Sequential edits to a nanobody against an alpha/beta fold hydrolase

Target, a Limosilactobacillus fermentum alpha/beta fold hydrolase, possibly one domain of it: MELRADDGLRLNYQVVGHGQSLVFIHGFGGYQQVWTCQVEYFTSHGYQVVTYDQRNHGASQFDPNLDSIHRLSRDLQELLALPTITPPS

Starting nanobody: QVQLVESGGGLVQAGGSLRLSCAASGSSLSYLDVGWYRQAPGKQRELVAVIYSDGGTYYADSVEGRSTISSDNAKNTVYLQLSSLKPEDTAVYYCNALLFVPGDGMTVFAYWGQGTQVTVSS

Here is the predicted structure of the unmutated complex.
Amino acid sequence: MELRADDGLRLNYQVVGHGQSLVFIHGFGGYQQVWTCQVEYFTSHGYQVVTYDQRNHGASQFDPNLDSIHRLSRDLQELLALPTITPPS
Amino acid sequence: QVQLVESGGGLVQAGGSLRLSCAASGSSLSYLDVGWYRQAPGKQRELVAVIYSDGGTYYADSVEGRSTISSDNAKNTVYLQLSSLKPEDTAVYYCNALLFVPGDGMTVFAYWGQGTQVTVSS
Repeated sequence: MELRADDGLRLNYQVVGHGQSLVFIHGFGGYQQVWTCQVEYFTSHGYQVVTYDQRNHGASQFDPNLDSIHRLSRDLQELLALPTITPPS
Repeated sequence: QVQLVESGGGLVQAGGSLRLSCAASGSSLSYLDVGWYRQAPGKQRELVAVIYSDGGTYYADSVEGRSTISSDNAKNTVYLQLSSLKPEDTAVYYCNALLFVPGDGMTVFAYWGQGTQVTVSS
């Protein structure tokens, strides 16, 4: 799955399962598949699990101007606006 | 377990103002990034504003200059003040909280309120 952030950068993400959302964010130099076991565990326990490759990682596009932790937090907030990541009512 | 309760929505005339509230329980605001989202009928949900746990703020272009997000840590409540309201601001407004748990990487719990309706009449 691919998100186009508001600055035009494309981010690769996955959403699996249903329920309360959990997001696993890889560390520096990582990528979203490091979470495969956690994805399997939590989706079997009633969570919706979201993983993504942060900008400059994995299958996501490179941003040569990345200099802000708020941009990375914003990427997550834009991801959570997607219809596939809907809060249960 | 974090719970969020929105309030302050309602019917308002174009040009008017509203203050939306998001009362949090189960965690202090000092550990939460709190965002407001909105969804108009037939449209995709969009991010409106964020207050980060460090006190920084972000506003979407659609509301910049017409909105203020703030927190009252004593009441554990985040506010979104909307002014110069337009009919296109009509939507259900949702509060969202992100609780960050460090480890090998980061685990983030996302919590949502039930939403509060804002209706702006012309």

The site joins a target helix bearing H70, S73, R74, L76, Q77 and L80 to a strand spanning L22 to H26. The binder's CDR1, CDR2 and framework meet the helix, while CDR3 pairs with the strand through backbone hydrogen bonds. Numbering is sequential along each chain and follows no antibody scheme. Edited residues are always the binder's, and their contact partners the target's. All structures and outcomes here are predictions, with no affinity measurements behind them.

Round 1. Y52S, Y58L and T107S shrink side chains resting on target H70 and S73, on R74, and on L22 and F24, respectively. The variant is inferior by the score. It cannot be placed reliably, so contacts offer no explanation.

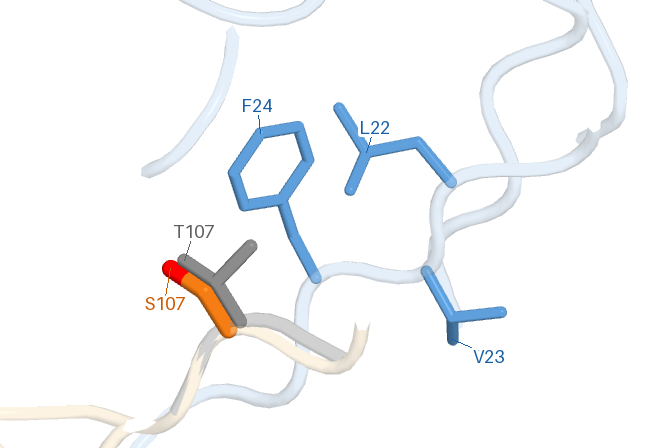
T107S beside target L22, V23 and F24, with the old side chain gray, the new orange and target residues blue. Here and below, any dashes link polar atoms that lie close in one sampled model; the discussion ignores those that don't recur across predictions.

Round 2. Y58N removes the ring against target R74, and G105D replaces a glycine grazing I25 to G27 and W35. The score is essentially unchanged, and the start remains the incumbent. N58 only brushes R74 and D105 finds no steady partner, suggesting that the ring is dispensable here.

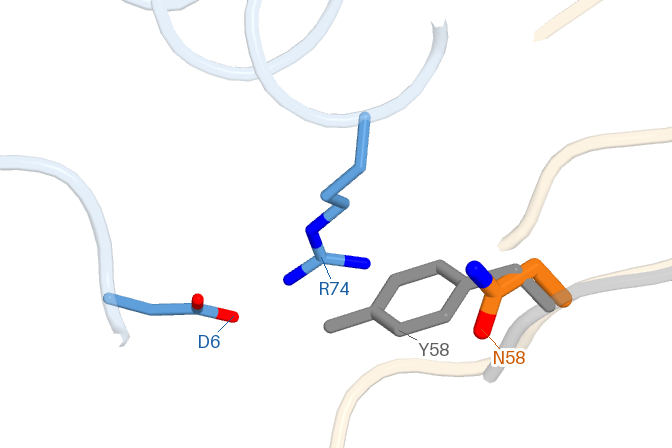
Y58N beside target D6 and R74.

Round 3. D33N neutralizes a hydrogen-bond partner of target S73, while L98R replaces a leucine against L76 and L80. The result is far inferior, with no dependable pose. A charge beside two target leucines is a plausible cause, though neither edit is isolated.

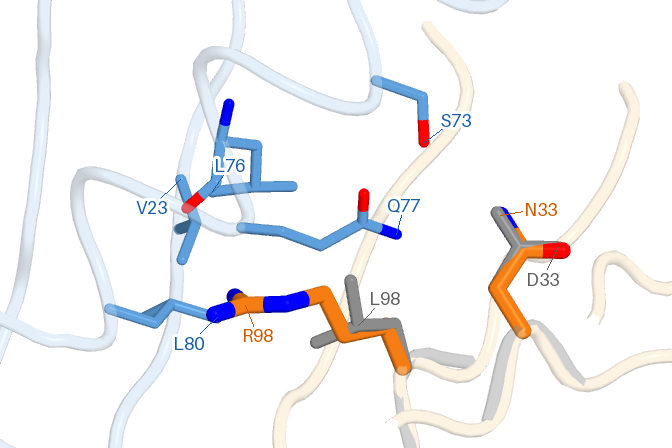
L98R and D33N, overlaid on the earlier pose, near target S73, L76 and L80.

Round 4. Y52F, Y58S and F100M alter the aromatics on target H70 and S73, on R74, and on L76. By the score this is about a tie, and the incumbent stays. F52 keeps both contacts, S58 hydrogen-bonds to R74 and M100 scarcely reaches the helix, so gains and losses may cancel.

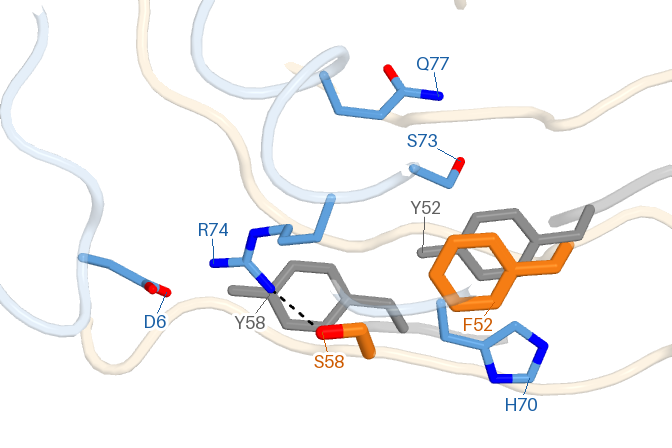
Y52F and Y58S beside target H70, S73 and R74.

Round 5. G105V enlarges the glycine near target G27 and W35, while F109N and Y111R replace rings lying on L22 and Q20. The variant scores as inferior. Its placement is uncertain, leaving lost aromatic packing as only a conjecture.

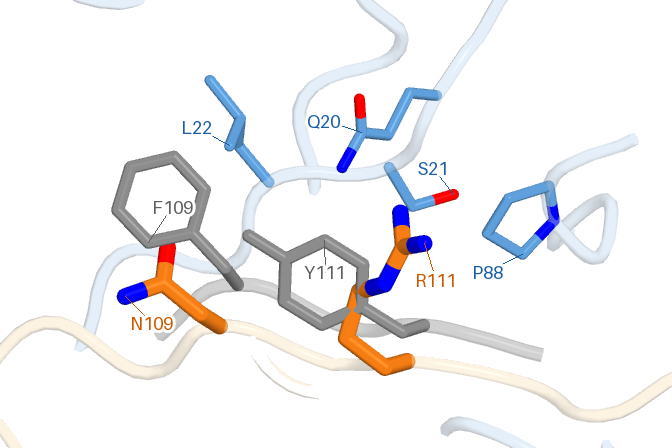
F109N and Y111R near target Q20, S21 and L22.

Round 6. Y58V and Y111R exchange the tyrosines against target R74 and Q20. This pair is far inferior and yields no trustworthy pose. Y111R is shared with the previous round, which casts suspicion on it without isolating it.

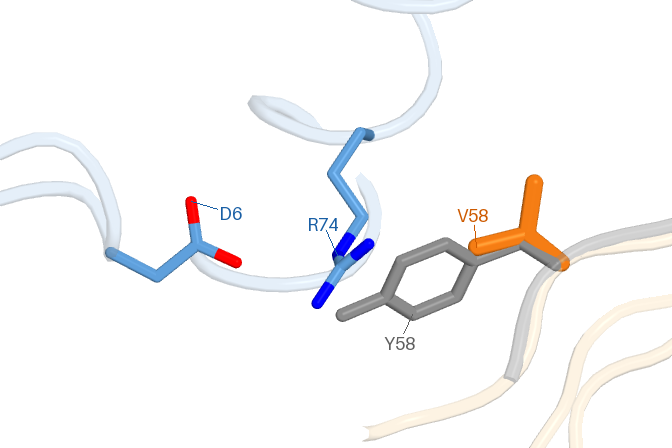
Y58V beside target D6 and R74.

Round 7. Y52I, L98I and F100L reshape side chains that together cover target H70, S73, L76 and L80. The score rates the design far inferior. No reliable structure shows why, but hydrophobicity alone seems insufficient along this helix.

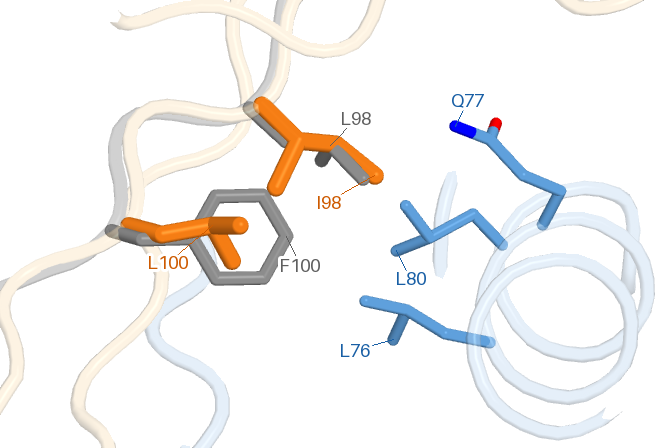
L98I and F100L beside target L76, Q77 and L80.

Round 8. L98N puts an amide where leucine meets target L76 and L80, and G105S adds a hydroxyl near G27 and W35. Superior by the score, this becomes the incumbent. Neither new side chain makes firm contact, but binder M106, F109 and A110 gain packing on target I25, Y47 and L80, respectively. The benefit may come from CDR3 settling differently.

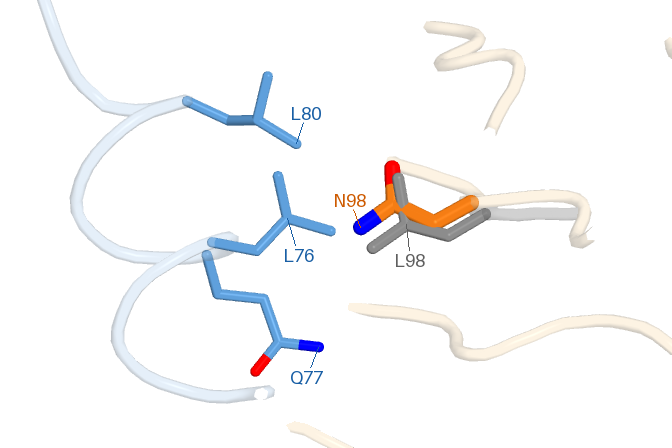
L98N beside target L76, Q77 and L80.

Round 9. D33N changes a residue now just grazing target Q77, while V34T and D104E change residues without steady partners. The variant is superior, and all three edits carry forward. N33 hydrogen-bonds to S73, E104 skims I25 to G27, and T34 stays out of contact. The new bond may help, as may added packing of binder F100 on target I25.

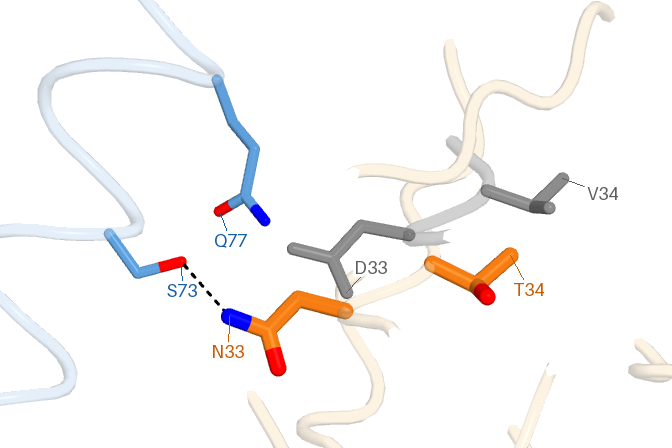
D33N and V34T near target S73 and Q77.

Round 10. N98L restores leucine where asparagine lightly touches target L76 and L80, and F100Q replaces the ring on I25, L72 and S73. The outcome is far inferior. L98 regains its packing, but Q100 disengages and binder N33 loses its bond to S73. Glutamine probably suits the largely nonpolar patch poorly.

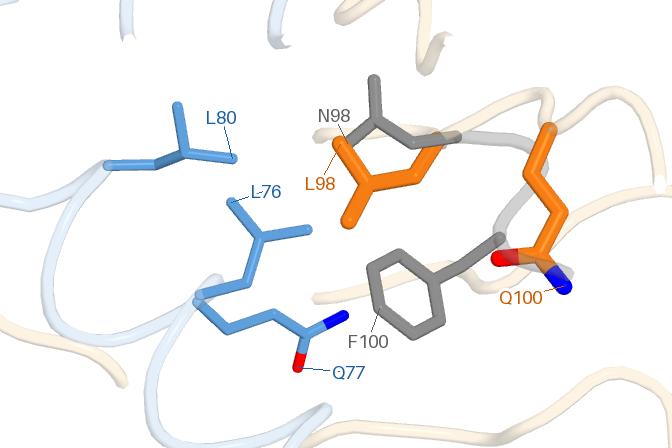
F100Q and N98L near target L76, Q77 and L80, with the old binder overlaid on the new pose.

Round 11. Y52F removes a hydroxyl from the ring on target H70 and S73, and Y58A truncates a tyrosine that now bonds to D6 and lies against R74. The design is inferior by the score. Both positions retain their packing partners, but alanine cannot supply the D6 bond, which may account for the decline.

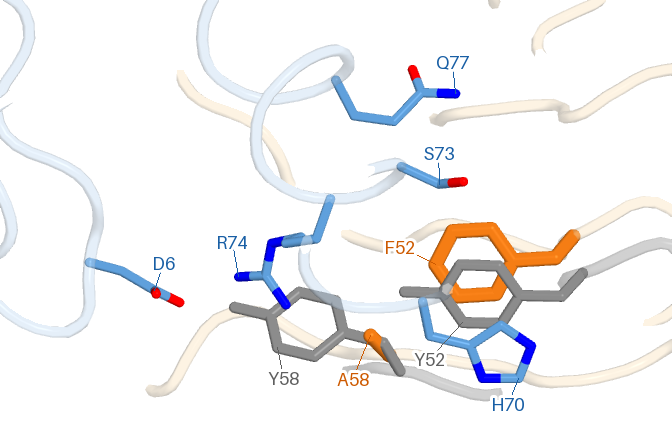
Y52F and Y58A beside target D6, H70, S73 and R74.

Round 12. G56D adds a carboxylate at a glycine barely reaching target H70, and T107I replaces a threonine on F24. The pair proves superior and is kept. D56 rests against H70, while I107 spans F24 and W35. Isoleucine plausibly helps by keeping a strand-favoring branched shape while offering those aromatics more nonpolar surface.

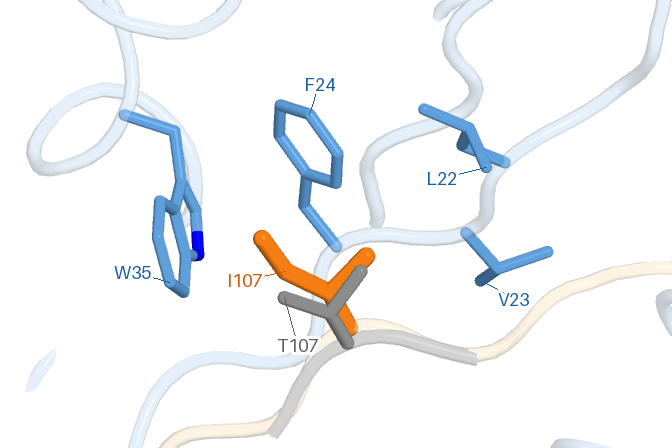
T107I beside target L22, F24 and W35.

Round 13. Y58R replaces the partner of target D6 and R74, G103H a glycine backbone-bonded to F28, and F109D the ring on L22. By the score, the variant is far inferior. H103 adds packing on F28 and D109 bonds to Q20, but R58 sits close to R74. Repulsion between these arginines may outweigh the additions.

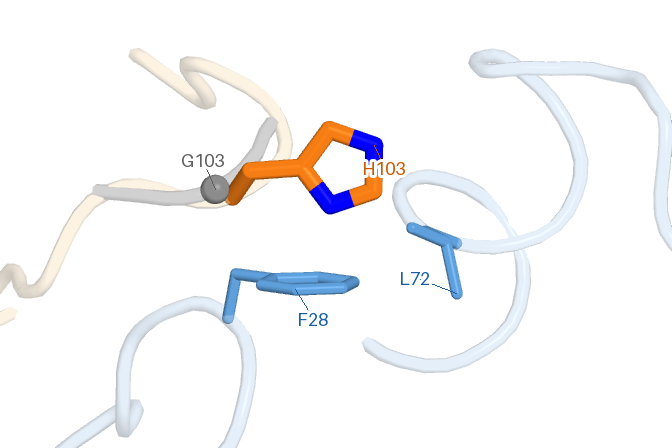
G103H beside target F28 and L72.

Round 14. D54N, Y58R and S105N alter hydrogen-bond partners of target H70, D6 and the G27 backbone, respectively. The combination is far inferior. N105 keeps the G27 bond, but N54 nearly leaves H70 and R58 again approaches R74. Like charges and a loosened hold on the helix are likely contributors.

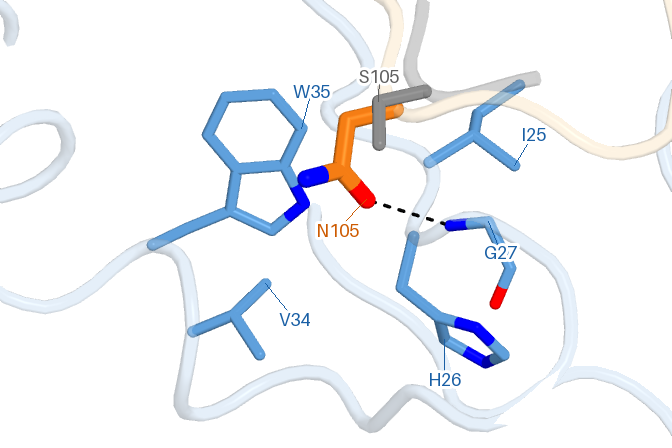
S105N beside target H26, G27 and W35.

Round 15. P102G removes a proline on target I69, and S105Y enlarges the serine that bonds to G27 and touches W35. This design ranks far inferior to the incumbent. Neither new residue holds a steady contact, suggesting that added flexibility, added bulk or both dislodge this part of CDR3.

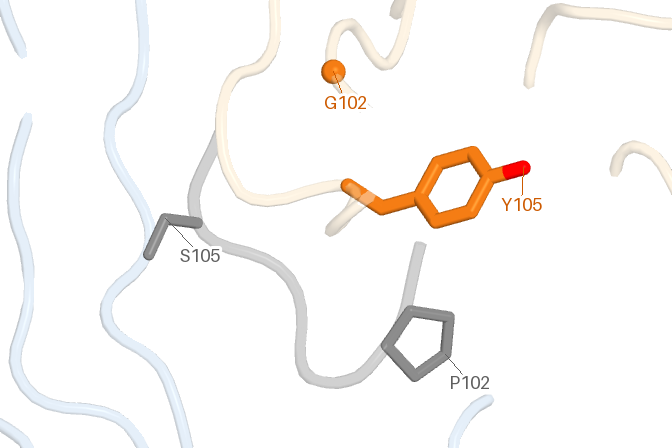
S105Y and P102G, with the old binder overlaid on the new pose.

Round 16. Y52L replaces a tyrosine lying on target H70 and S73 and bonded to the H70 backbone, while M106V shortens a residue on I25. The result is superior and becomes the incumbent. L52 preserves the packing, and V106 the backbone bond to I25. Binder R45 gains bonds to the backbone of target L80 and L82. These bonds, or valine's preference for strands, may explain the gain.

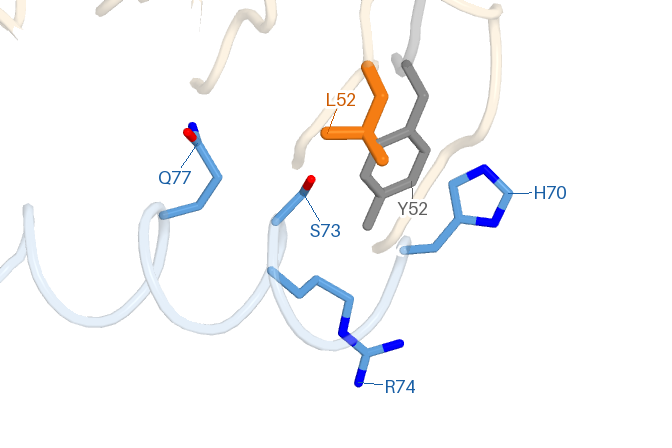
Y52L beside target H70, S73 and R74.

Round 17. Y58H changes the ring on target D6 and R74, L99E a residue with no steady partner, and F109I the ring on Q20 and L22. The score finds the variant superior, and the edits are retained. H58 hydrogen-bonds to both D6 and R74, I109 stays on L22, and E99 remains unengaged. Histidine can both donate and accept hydrogen bonds, which may suit these oppositely charged neighbors.

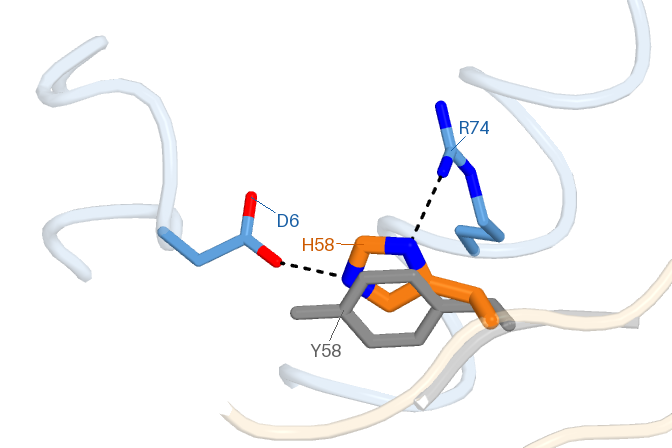
Y58H beside target D6 and R74.

Round 18. N98D charges a residue now hydrogen-bonded to target Q77, and G103F enlarges the glycine backbone-bonded to F28. The variant is inferior. Both bonds survive and F103 reaches I69, but binder P102 loses its packing on F28. Loop strain or the cost of partly burying a carboxylate could be responsible.

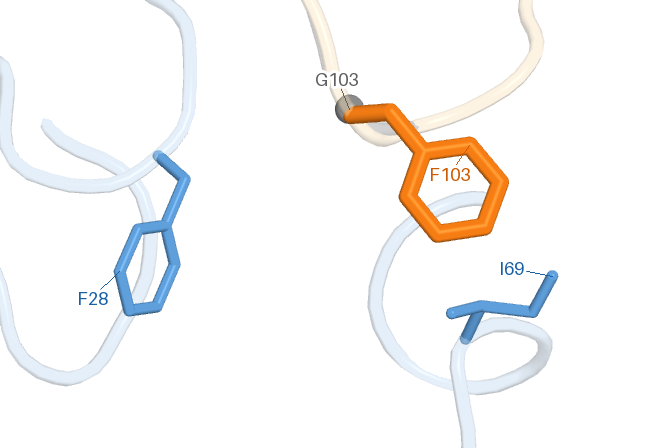
G103F beside target F28 and I69.

The best design is that of round 17, far superior to the start by the score and with a confidently predicted interface. It carries D33N, V34T, Y52L, G56D, Y58H, L98N, L99E, D104E, G105S, M106V, T107I and F109I.

Final nanobody: QVQLVESGGGLVQAGGSLRLSCAASGSSLSYLNTGWYRQAPGKQRELVAVILSDGDTHYADSVEGRSTISSDNAKNTVYLQLSSLKPEDTAVYYCNANEFVPGESVIVIAYWGQGTQVTVSS

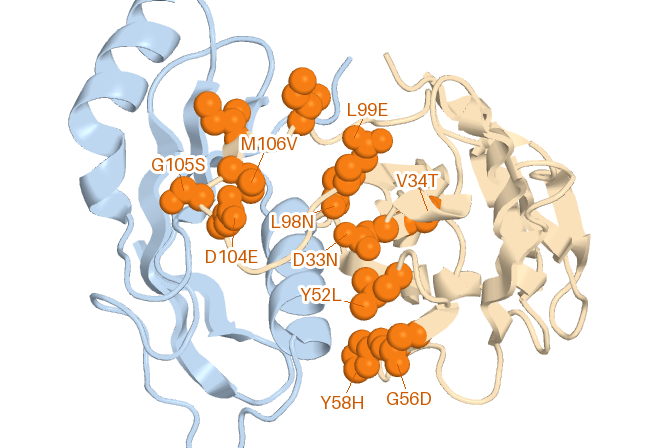
The final complex, with the target pale blue, the binder pale orange and side chains that differ from the start as orange spheres.

The predictions favor a CDR3 whose backbone at 103, 106 and 108 pairs with target F28, I25 and V23, with branched nonpolar side chains from 106 to 109. They also favor binder F100 between strand and helix, a compact loop with P102, G103 and S105, and a neutral amide at 98 facing target Q77. Along the helix, the preferred binder offers leucine at 52 and aspartates at 54 and 56 around target H70, and histidine at 58 bridging target D6 and R74. Framework Y37, R45 and W112 hold the helix end and the following loop.

Because the edits come in groups, these individual preferences remain inferences. The predictions disfavor designs with arginine at binder 58, 98 or 111, a polar replacement for F100 or the residue at 109, or bulky rings at 103 and 105.